# Reading an antibody interface on a PqqD family chaperone

The target is an HPr-rel-A system PqqD family peptide chaperone from Betaproteobacteria, possibly one domain of the full protein.

Target sequence: MPIPPDLMPRRAADLEIRDVPEGFVVYDPARDRLHVLNGSATFVLECCDGATRVDELPALLAAAFRLDANPVAEVDACLERLMTEGLLVDAGASART

The binder is an antibody Fv with a heavy chain (HC) and a light chain (LC).

Starting design: VH: EVQLVQSGAEVKKPGASVKVSCKASGYSFRLYLMYWVRQAPGQGLEWIGEILLFFGRTNFNEKFKSRATLTVDTSTSTAYLELSSLRSEDTAVYYCARFLPMEYWGQGTLVTVSS VL: DIQMTQSPSSLSASVGDRVTITCKASQNNVIFLAWFQQKPGKAPKGLIYSTDILQSGVPSRFSGSGSGTDFTLTISSLQPEDFATYYCQQLDINTLTFGQGTKVEIK

A model of the two together, with the target as the first chain:
């Protein structure tokens, strides 16, 4: 399902990120889950502050990692996984509890 | 609370080398690119180079490439800039900065090169 | 290498004024554009990244716009704490370049 380009996703509350040799471990205390993410997925997660649009993320990743191509498809797939796992919510959804 | 804490001021003679440290805390050190900038008295900001820690890649402003070395110690989360063959025009405040998504800057290190 | 030219080099303004600062790139290769504020004796502070994204904790009177070679920082209603020097920063594929700075002074 395509993610709207103007959506402004937000990280789930209180995520803890730890650096490990193979990548990064993200602990989600609300769901009591651990996730293993690579560097680019972790960076995308960190960018999602509720004020950054989805269509801005590929350029941010390319800038930060000095990529020579704009990673639109890779970011879209990453966002779908992060949302499916509950690591990202849309900007309005974090207010529901 | 991301913090970048740099080493103290240095006074050097022409021809010497200087090594400035930048200790990072409050974030996953290896995730983010770090870059170095200097500012001569009364002048603007000048990019020296960068290190992308996750990939171990460096990139330099051509002006500095022959004299600048960027290294890291991941066990202490500390980045280093070494600048060799110092000249009086190298007198500046040297900054480390973490690149994107939010930028954080160290407090600066004054390096004075005088005979 | 891309050259970034800021205009003006300095300006005098009163509290409440709308202030506009521009950066012009010598080539249409800019991948990323940010704006920084620097006060005397202090490290630069980020304001705007990726042309128009406001950094957290930065007041909403700051805004960025632009594309291609022409970029603008706007302060909609200048406040006493906004008297500082402002820099743009560009990234192309391999280089990071700052504009020469714009000093904003109280009239």
């Amino acid at each position: 399902m395509p993610i709207p380009p103007d959506l402004m996703p937000r990280r789930a509350a209180d995520l803890e990120i730890r650096d490990v040799p193979e990548g990064f471990v993200v602990y989600d205390p609300a769901r009591d889950r651990l996730h293993v993410l690579n560097g680019s997925a972790t960076f995308v997660l960190e960018c999602c502050d509720g004020a950054t649009r989805v269509d801005e993320l590929p350029a941010l990743l390319a800038a930060a990692f000095r990529l020579d191509a704009n990673p639109v498809a890779e970011v879209d797939a990453c966002l779908e996984r992060l949302m499916t796992e509950g690591l990202l919510v849309d900007a309005g959804a974090s207010a529901r509890t | 609370e991301v913090q970048l804490v740099q080493s103290g001021a240095e006074v050097k003679k022409p021809g010497a080398s200087v090594k400035v440290s930048c200790k990072a805390s409050g974030y996953s050190f290896r995730l983010y690119l770090m870059y170095w900038v200097r500012q001569a008295p009364g002048q603007g900001l000048e990019w020296i180079g960068e290190i992308l820690l996750f990939f171990g890649r460096t990139n330099f402003n051509e002006k500095f490439k022959s004299r600048a070395t960027l290294t890291v110690d991941t066990s202490t989360s500390t980045a280093y800039l070494e600048l060799s063959s110092l000249r009086s025009e190298d007198t500046a405040v040297y900054y480390c900065a973490r690149f994107l998504p939010m930028e954080y800057w160290g407090q600066g290190t004054l390096v004075t090169v005088s005979s | 290498d891309i050259q970034m030219t800021q205009s003006p080099s300095s300006l005098s303004a009163s509290v409440g004024d709308r202030v506009t600062i521009t950066c012009k790139a010598s080539q249409n290769n800019v991948i990323f554009l940010a704006w920084f504020q620097q006060k005397p004796g202090k490290a630069p502070k980020g304001l705007i990244y990726s042309t128009d994204i406001l950094q957290s904790g930065v007041p909403s009177r700051f805004s960025g716009s632009g594309s291609g070679t022409d970029f603008t920082l706007t302060i909609s209603s200048l406040q006493p704490e906004d008297f500082a020097t402002y820099y743009c920063q560009q990234l192309d594929i391999n280089t990071l370049t700052f504009g020469q700075g714009t000093k904003v002074e109280i009239k």

The site spans helical surfaces around Phe43 and Ala63, strand residues Asp19 and Phe24, and a loop carrying Arg66. Residues marked HC or LC are the binder's, numbered sequentially along each chain; all others are the target's. Every structure and binding outcome here is computed, and none is measured.

## Step 1: HC P101K

How does lysine in place of a CDR-H3 proline compare with the starting design?

Result: It comes out ahead in the prediction and becomes the running best. HC Pro101 lay against Phe43 and Cys47, whereas the lysine reaches Thr52 and hydrogen-bonds to it. A long side chain with a polar tip probably suits this edge of the site, near acidic Asp49.

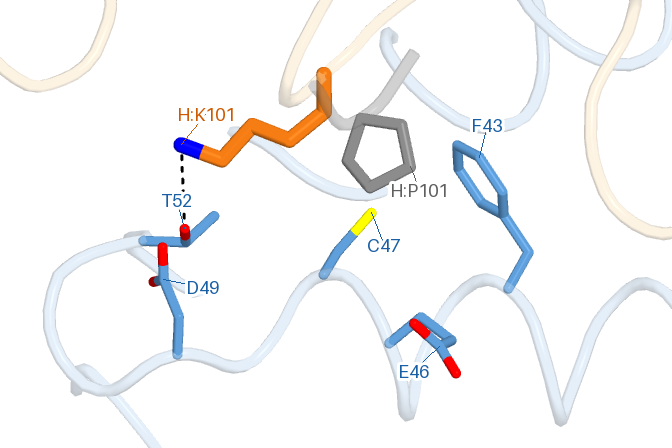
HC P101K near target Phe43, Cys47, Asp49 and Thr52, with the old side chain gray, the new one orange and target residues blue. Dashes in these pictures mark polar contacts in a single prediction; the text goes by what most predictions agree on, which may be fewer bonds.

## Step 2: HC R30K, LC L91V and LC L96I

What do three conservative substitutions in CDR-H1 and CDR-L3 do?

Result: They bring a predicted gain, and all are carried forward. HC Lys30 trades arginine's salt bridge to Asp19 for a backbone hydrogen bond, packs against Asp19 and Phe24, and keeps the bond to Val20's backbone. LC Val91 retains Arg66 but gives up Ala63, while LC position 96 still only grazes Arg66. The credit cannot be divided.

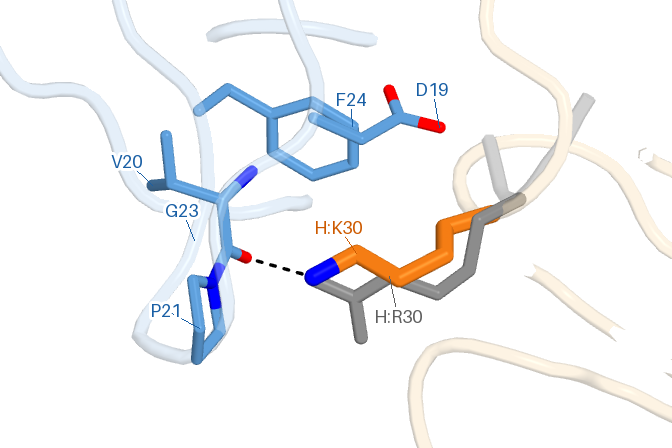
HC R30K beside target Asp19, Val20 and Phe24.

## Step 3: HC L33E and LC V91T

What happens when hydrophobic residues in CDR-H1 and CDR-L3 turn polar?

Result: The predicted loss is large. Both positions packed against Arg66; LC Thr91 still does, and HC Glu33 forms a salt bridge with it. However, HC Leu52 loses Phe65. Since HC Glu50 already pairs with Arg66 in the starting design, a second acid may not repay the cost of shedding its water.

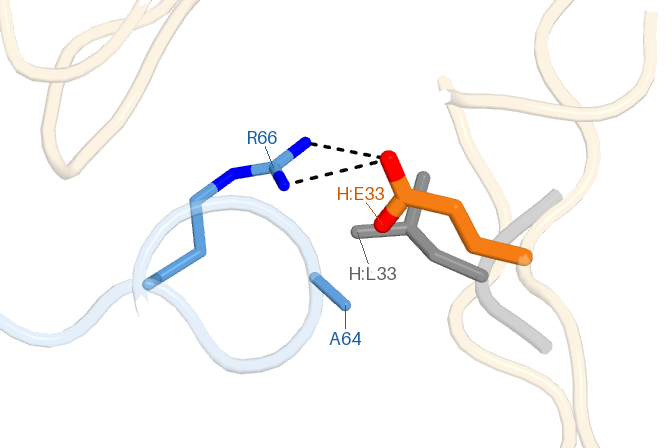
HC L33E with target Ala64 and Arg66.

## Step 4: HC L33M, LC S50G and LC I93V

How does methionine in CDR-H1 fare alongside smaller residues in CDR-L2 and CDR-L3?

Result: The design falls behind in the prediction. HC Met33 only brushes Arg66, where leucine packed. LC Val93 keeps Asp68 but lets go of Arg66, and LC Gly50 loses serine's faint touch on Leu60. Thinner packing around Arg66 is a plausible cause.

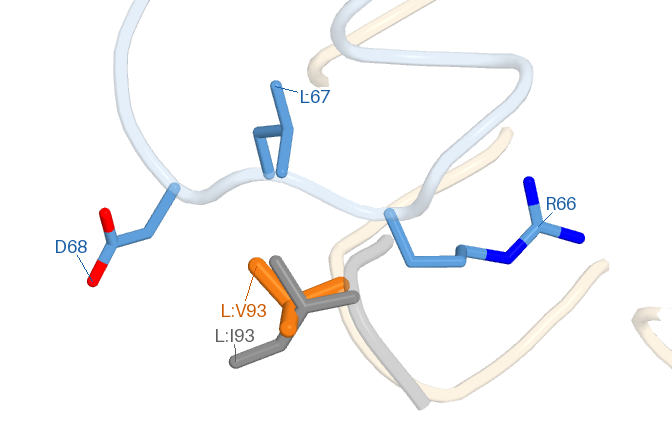
LC I93V next to target Arg66, Leu67 and Asp68.

## Step 5: HC Y32K and HC F54G

What follows from replacing aromatic rings in CDR-H1 and CDR-H2?

Result: The prediction is about level, so the running best stays. HC Lys32 gives up tyrosine's packing on Phe43 and hydrogen bond to Glu46, and HC Gly54 loses nearly all contact with Phe24 and Gly39. The binder shifts, and new backbone hydrogen bonds from LC Asp92 and LC Asn94 to Arg66 may compensate.

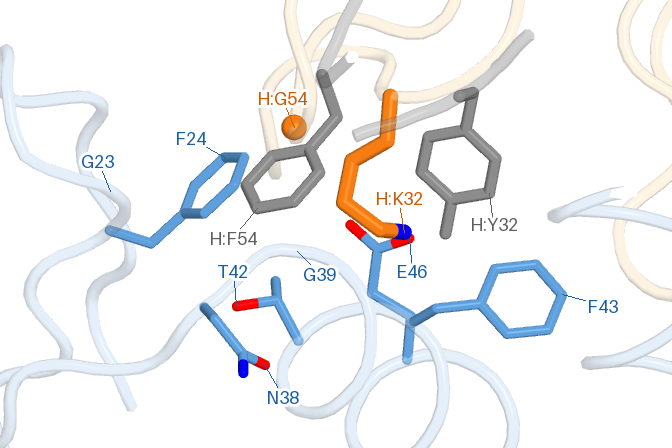
HC Y32K and HC F54G with target Phe24, Gly39, Phe43 and Glu46.

## Step 6: HC F55Q, LC F32L and LC Y49H

How do these substitutions in CDR-H2, CDR-L1 and the LC framework compare with the running best?

Result: Together they give a predicted loss. HC Gln55 abandons Phe65, and LC His49 loses tyrosine's hydrogen bond to Glu56 and most of its contact with Leu60. LC Leu32 spreads from Ala63 onto Ala59 and Leu60, apparently too little to offset the lost aromatic packing.

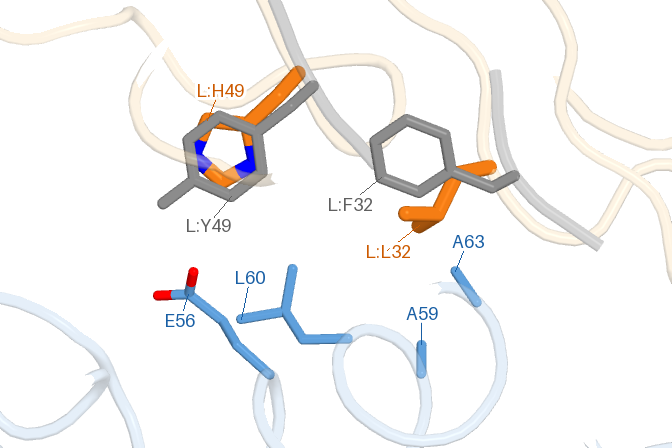
LC F32L and LC Y49H facing target Glu56, Ala59, Leu60 and Ala63.

## Step 7: HC L33F

What does a larger hydrophobic residue do at this CDR-H1 position?

Result: It comes out behind in the prediction. The ring settles on Ala64 instead of Arg66, while HC Tyr32 loses its bond to Glu46, HC Leu52 loses Phe65 and HC Phe99 loses Ala63. New LC backbone bonds to Arg66 do not make up for this. Because the substitution stands alone, it suggests that leucine's shape matters beyond its hydrophobicity.

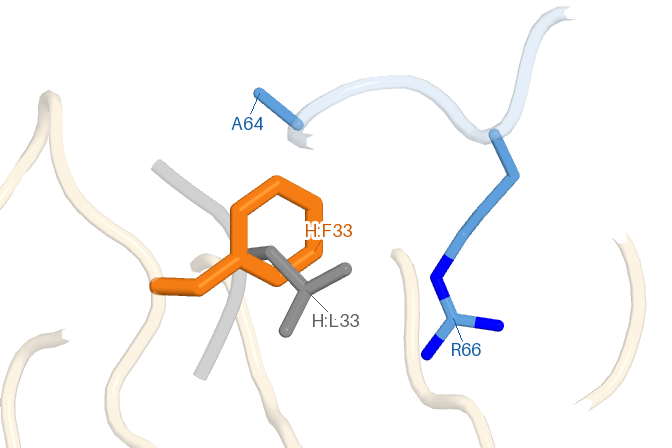
HC L33F beside target Ala64 and Arg66.

## Step 8: HC Y32I, HC L100P and LC I31V

What comes of aliphatic substitutions across CDR-H1, CDR-H3 and CDR-L1?

Result: The outcome is a predicted loss. HC Ile32 reaches neither Phe43 nor Glu46. HC Pro100 keeps Leu60 but exchanges Ala63 and Ala64 for Cys47, and LC Val31 packs on Ala62, which isoleucine only skimmed. The binder also shifts, pulling HC Lys30 from Asp19 and Val20, so the cost may be spread widely.

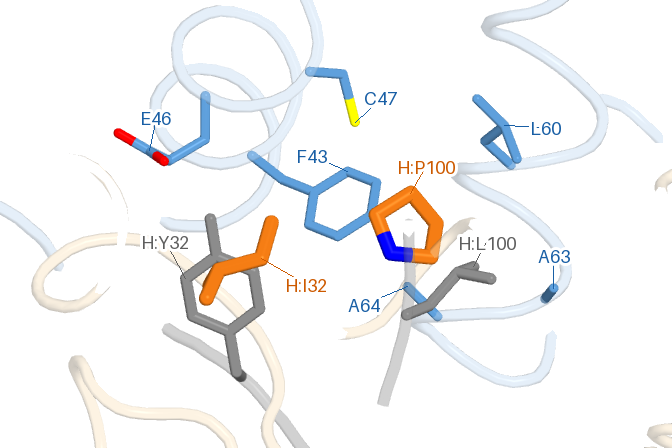
HC L100P and HC Y32I with target Phe43, Glu46, Cys47, Leu60 and Ala64.

## Step 9: HC Y32W, HC L52I and LC D92Q

How does tryptophan in CDR-H1 fare with substitutions in CDR-H2 and CDR-L3?

Result: The prediction puts this design behind. HC Trp32 preserves both the Phe43 packing and the Glu46 hydrogen bond, and LC position 92 remains marginal. HC Ile52 moves from Phe65 to Arg66, while LC Val91 loses Arg66 and HC Leu100 loses Ala63. Those disturbances may be responsible, though no substitution is isolated.

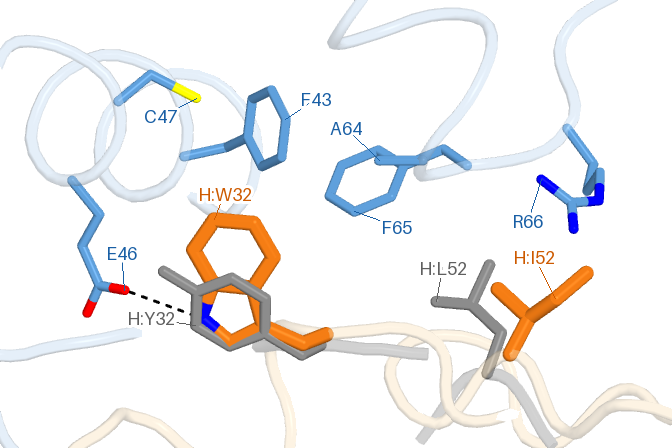
HC Y32W and HC L52I near target Phe43, Glu46, Phe65 and Arg66.

## Step 10: HC S28L and HC F54L

What happens with leucine at one position each in CDR-H1 and CDR-H2?

Result: The pair yields a predicted gain and joins the running best. HC Ser28 hardly met the target, but leucine packs against Ile17, Phe24 and Glu46. HC Leu54 keeps Phe24 and swaps Gly39 for Phe65. Fuller cover of this largely hydrophobic surface probably helps, although either substitution could account for the gain.

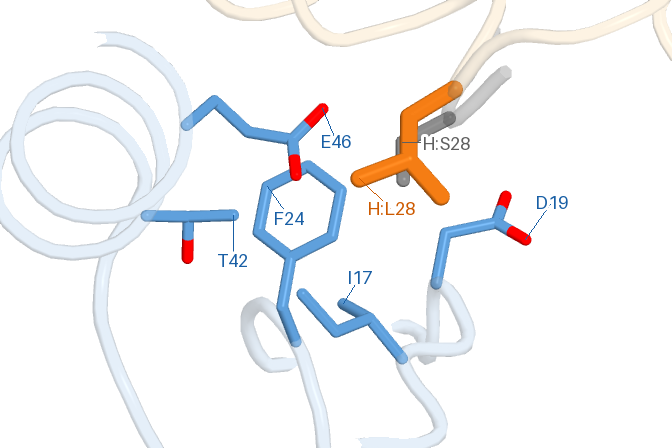
HC S28L with target Ile17, Phe24 and Glu46.

## Step 11: HC L54I, HC L100A and LC Y49S

How does a leucine isomer in CDR-H2 fare with smaller residues in CDR-H3 and the LC framework?

Result: There is no clear predicted change, and nothing is kept. HC Ile54 holds Phe24 and Phe65 and adds Gly39. HC Ala100 and LC Ser49 both let go of Leu60, but HC Lys101 now packs there, perhaps covering for them.

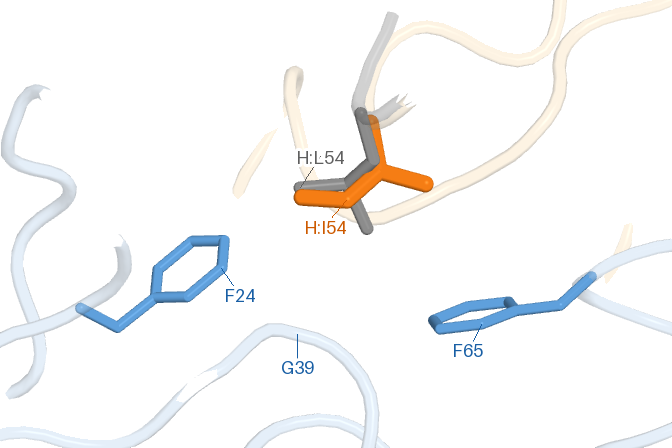
HC L54I among target Phe24, Gly39 and Phe65.

## Step 12: HC L28P, HC L31Q and HC R57S

What is the effect of two substitutions in CDR-H1 and one in CDR-H2?

Result: The design lands far behind in the prediction. None of the new residues keeps a steady contact. Gone are HC Leu28 on Ile17, Phe24 and Glu46, HC Leu31 on Phe24, Gly39, Thr42 and Phe43, and HC Arg57 on Arg66. Stripping hydrophobic cover from around Phe24 is a likely contributor.

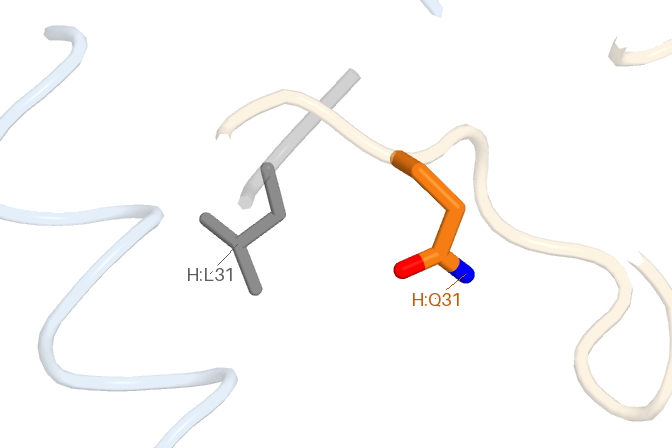
HC L31Q, with the old binder laid onto the new pose and no target residue close enough to draw.

## Step 13: LC F32W

What does a bigger ring in CDR-L1 do?

Result: The prediction is essentially a tie, and phenylalanine stays. Tryptophan keeps Ala63 and adds Leu60, while HC Tyr32 loses its hydrogen bond to Glu46. The position seems to have room for bulk without a net benefit.

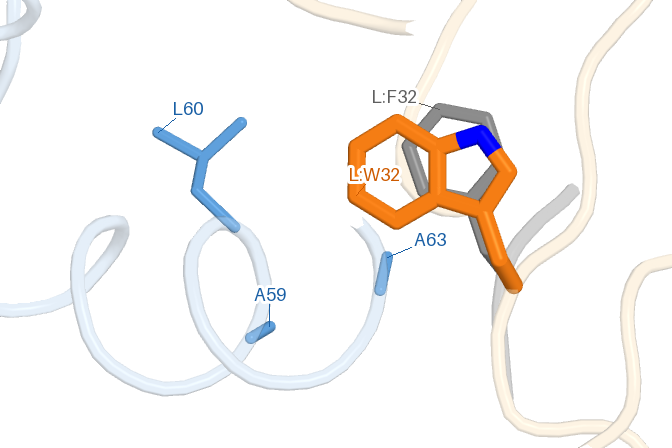
LC F32W against target Ala59, Leu60 and Ala63.

## Step 14: HC Y32L, HC L52Y and HC F99Y

What happens when tyrosine leaves CDR-H1 and enters CDR-H2 and CDR-H3?

Result: A predicted loss follows. HC Leu32 loses Phe43 and the bond to Glu46. HC Tyr52 still packs on Phe65, but HC Tyr99 only grazes Ala63 and Ala64, where phenylalanine packed. Its hydroxyl may suit those methyl groups poorly, though HC Leu31 and HC Leu33 lose contacts too.

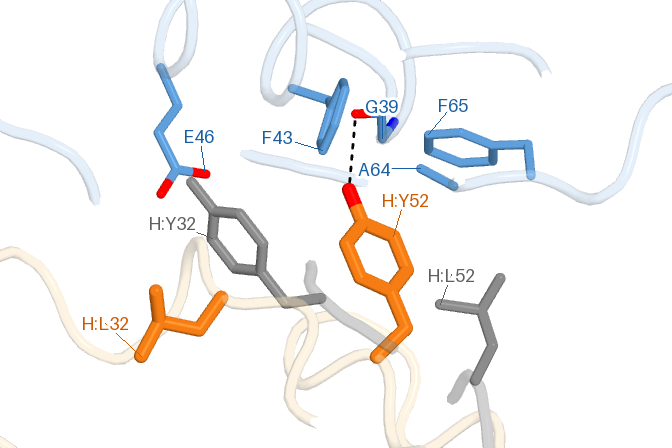
HC L52Y and HC Y32L with target Phe43, Glu46 and Phe65.

## Step 15: HC L31D, HC L54N and LC I96R

How do polar residues fare in CDR-H1, CDR-H2 and CDR-L3?

Result: The predicted loss is large. No reliable binding arrangement emerges, so new contacts cannot be described. HC Leu31 and HC Leu54 had covered Phe24, Phe43 and Phe65 between them, and LC Ile96 lay near Arg66. Polar groups against aromatic rings, and a positive charge near an arginine, could both be costly.

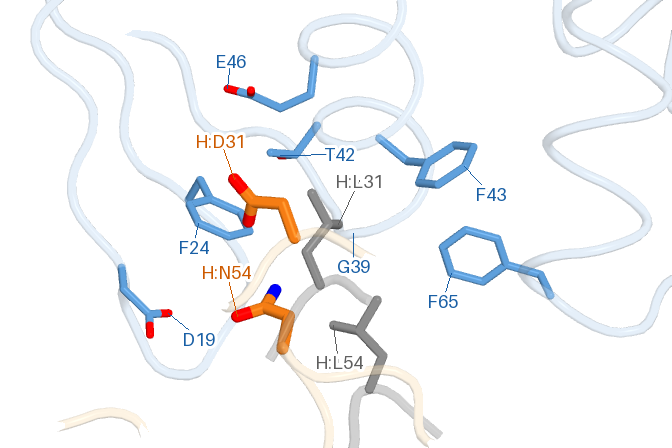
HC L31D and HC L54N with target Phe24, Gly39, Phe43 and Phe65.

## The final design

The overall best comes from step 10 and carries HC S28L, R30K, F54L and P101K with LC L91V and L96I. It is far ahead of the start in the prediction, with a confidently modelled interface.

Final design: VH: EVQLVQSGAEVKKPGASVKVSCKASGYLFKLYLMYWVRQAPGQGLEWIGEILLLFGRTNFNEKFKSRATLTVDTSTSTAYLELSSLRSEDTAVYYCARFLKMEYWGQGTLVTVSS VL: DIQMTQSPSSLSASVGDRVTITCKASQNNVIFLAWFQQKPGKAPKGLIYSTDILQSGVPSRFSGSGSGTDFTLTISSLQPEDFATYYCQQVDINTITFGQGTKVEIK

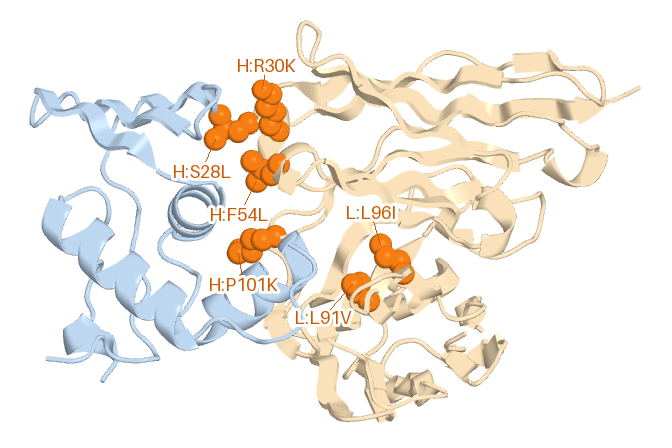
The final complex, with the target pale blue, the binder pale orange and side chains that differ from the start as orange spheres.

## What this target wants from a binder

The predictions favor hydrophobic cover over Ile17, Phe24, Phe43 and Phe65, supplied by HC Leu28, Leu31, Leu52, Leu54 and Phe55, with HC Phe99 on Ala63 and Ala64. Around Arg66, they favor one acid, HC Glu50, and aliphatic packing from HC Leu33, LC Val91 and LC Ile93.

Positive side chains suit the acidic edges: in the final model, HC Lys30 pairs with Asp19, and HC Lys101 pairs with Asp49 while hydrogen-bonding to Thr52. HC Tyr32 links Phe43 and Glu46, though one design ties without it. LC position 32 accepts phenylalanine or tryptophan, and the contacts with Leu60 appear interchangeable.

The predictions argue against replacing HC Leu33 or making HC Leu31 polar, although the latter is only tried alongside other substitutions. They also discourage counting on an extra salt bridge to Arg66 at the expense of packing.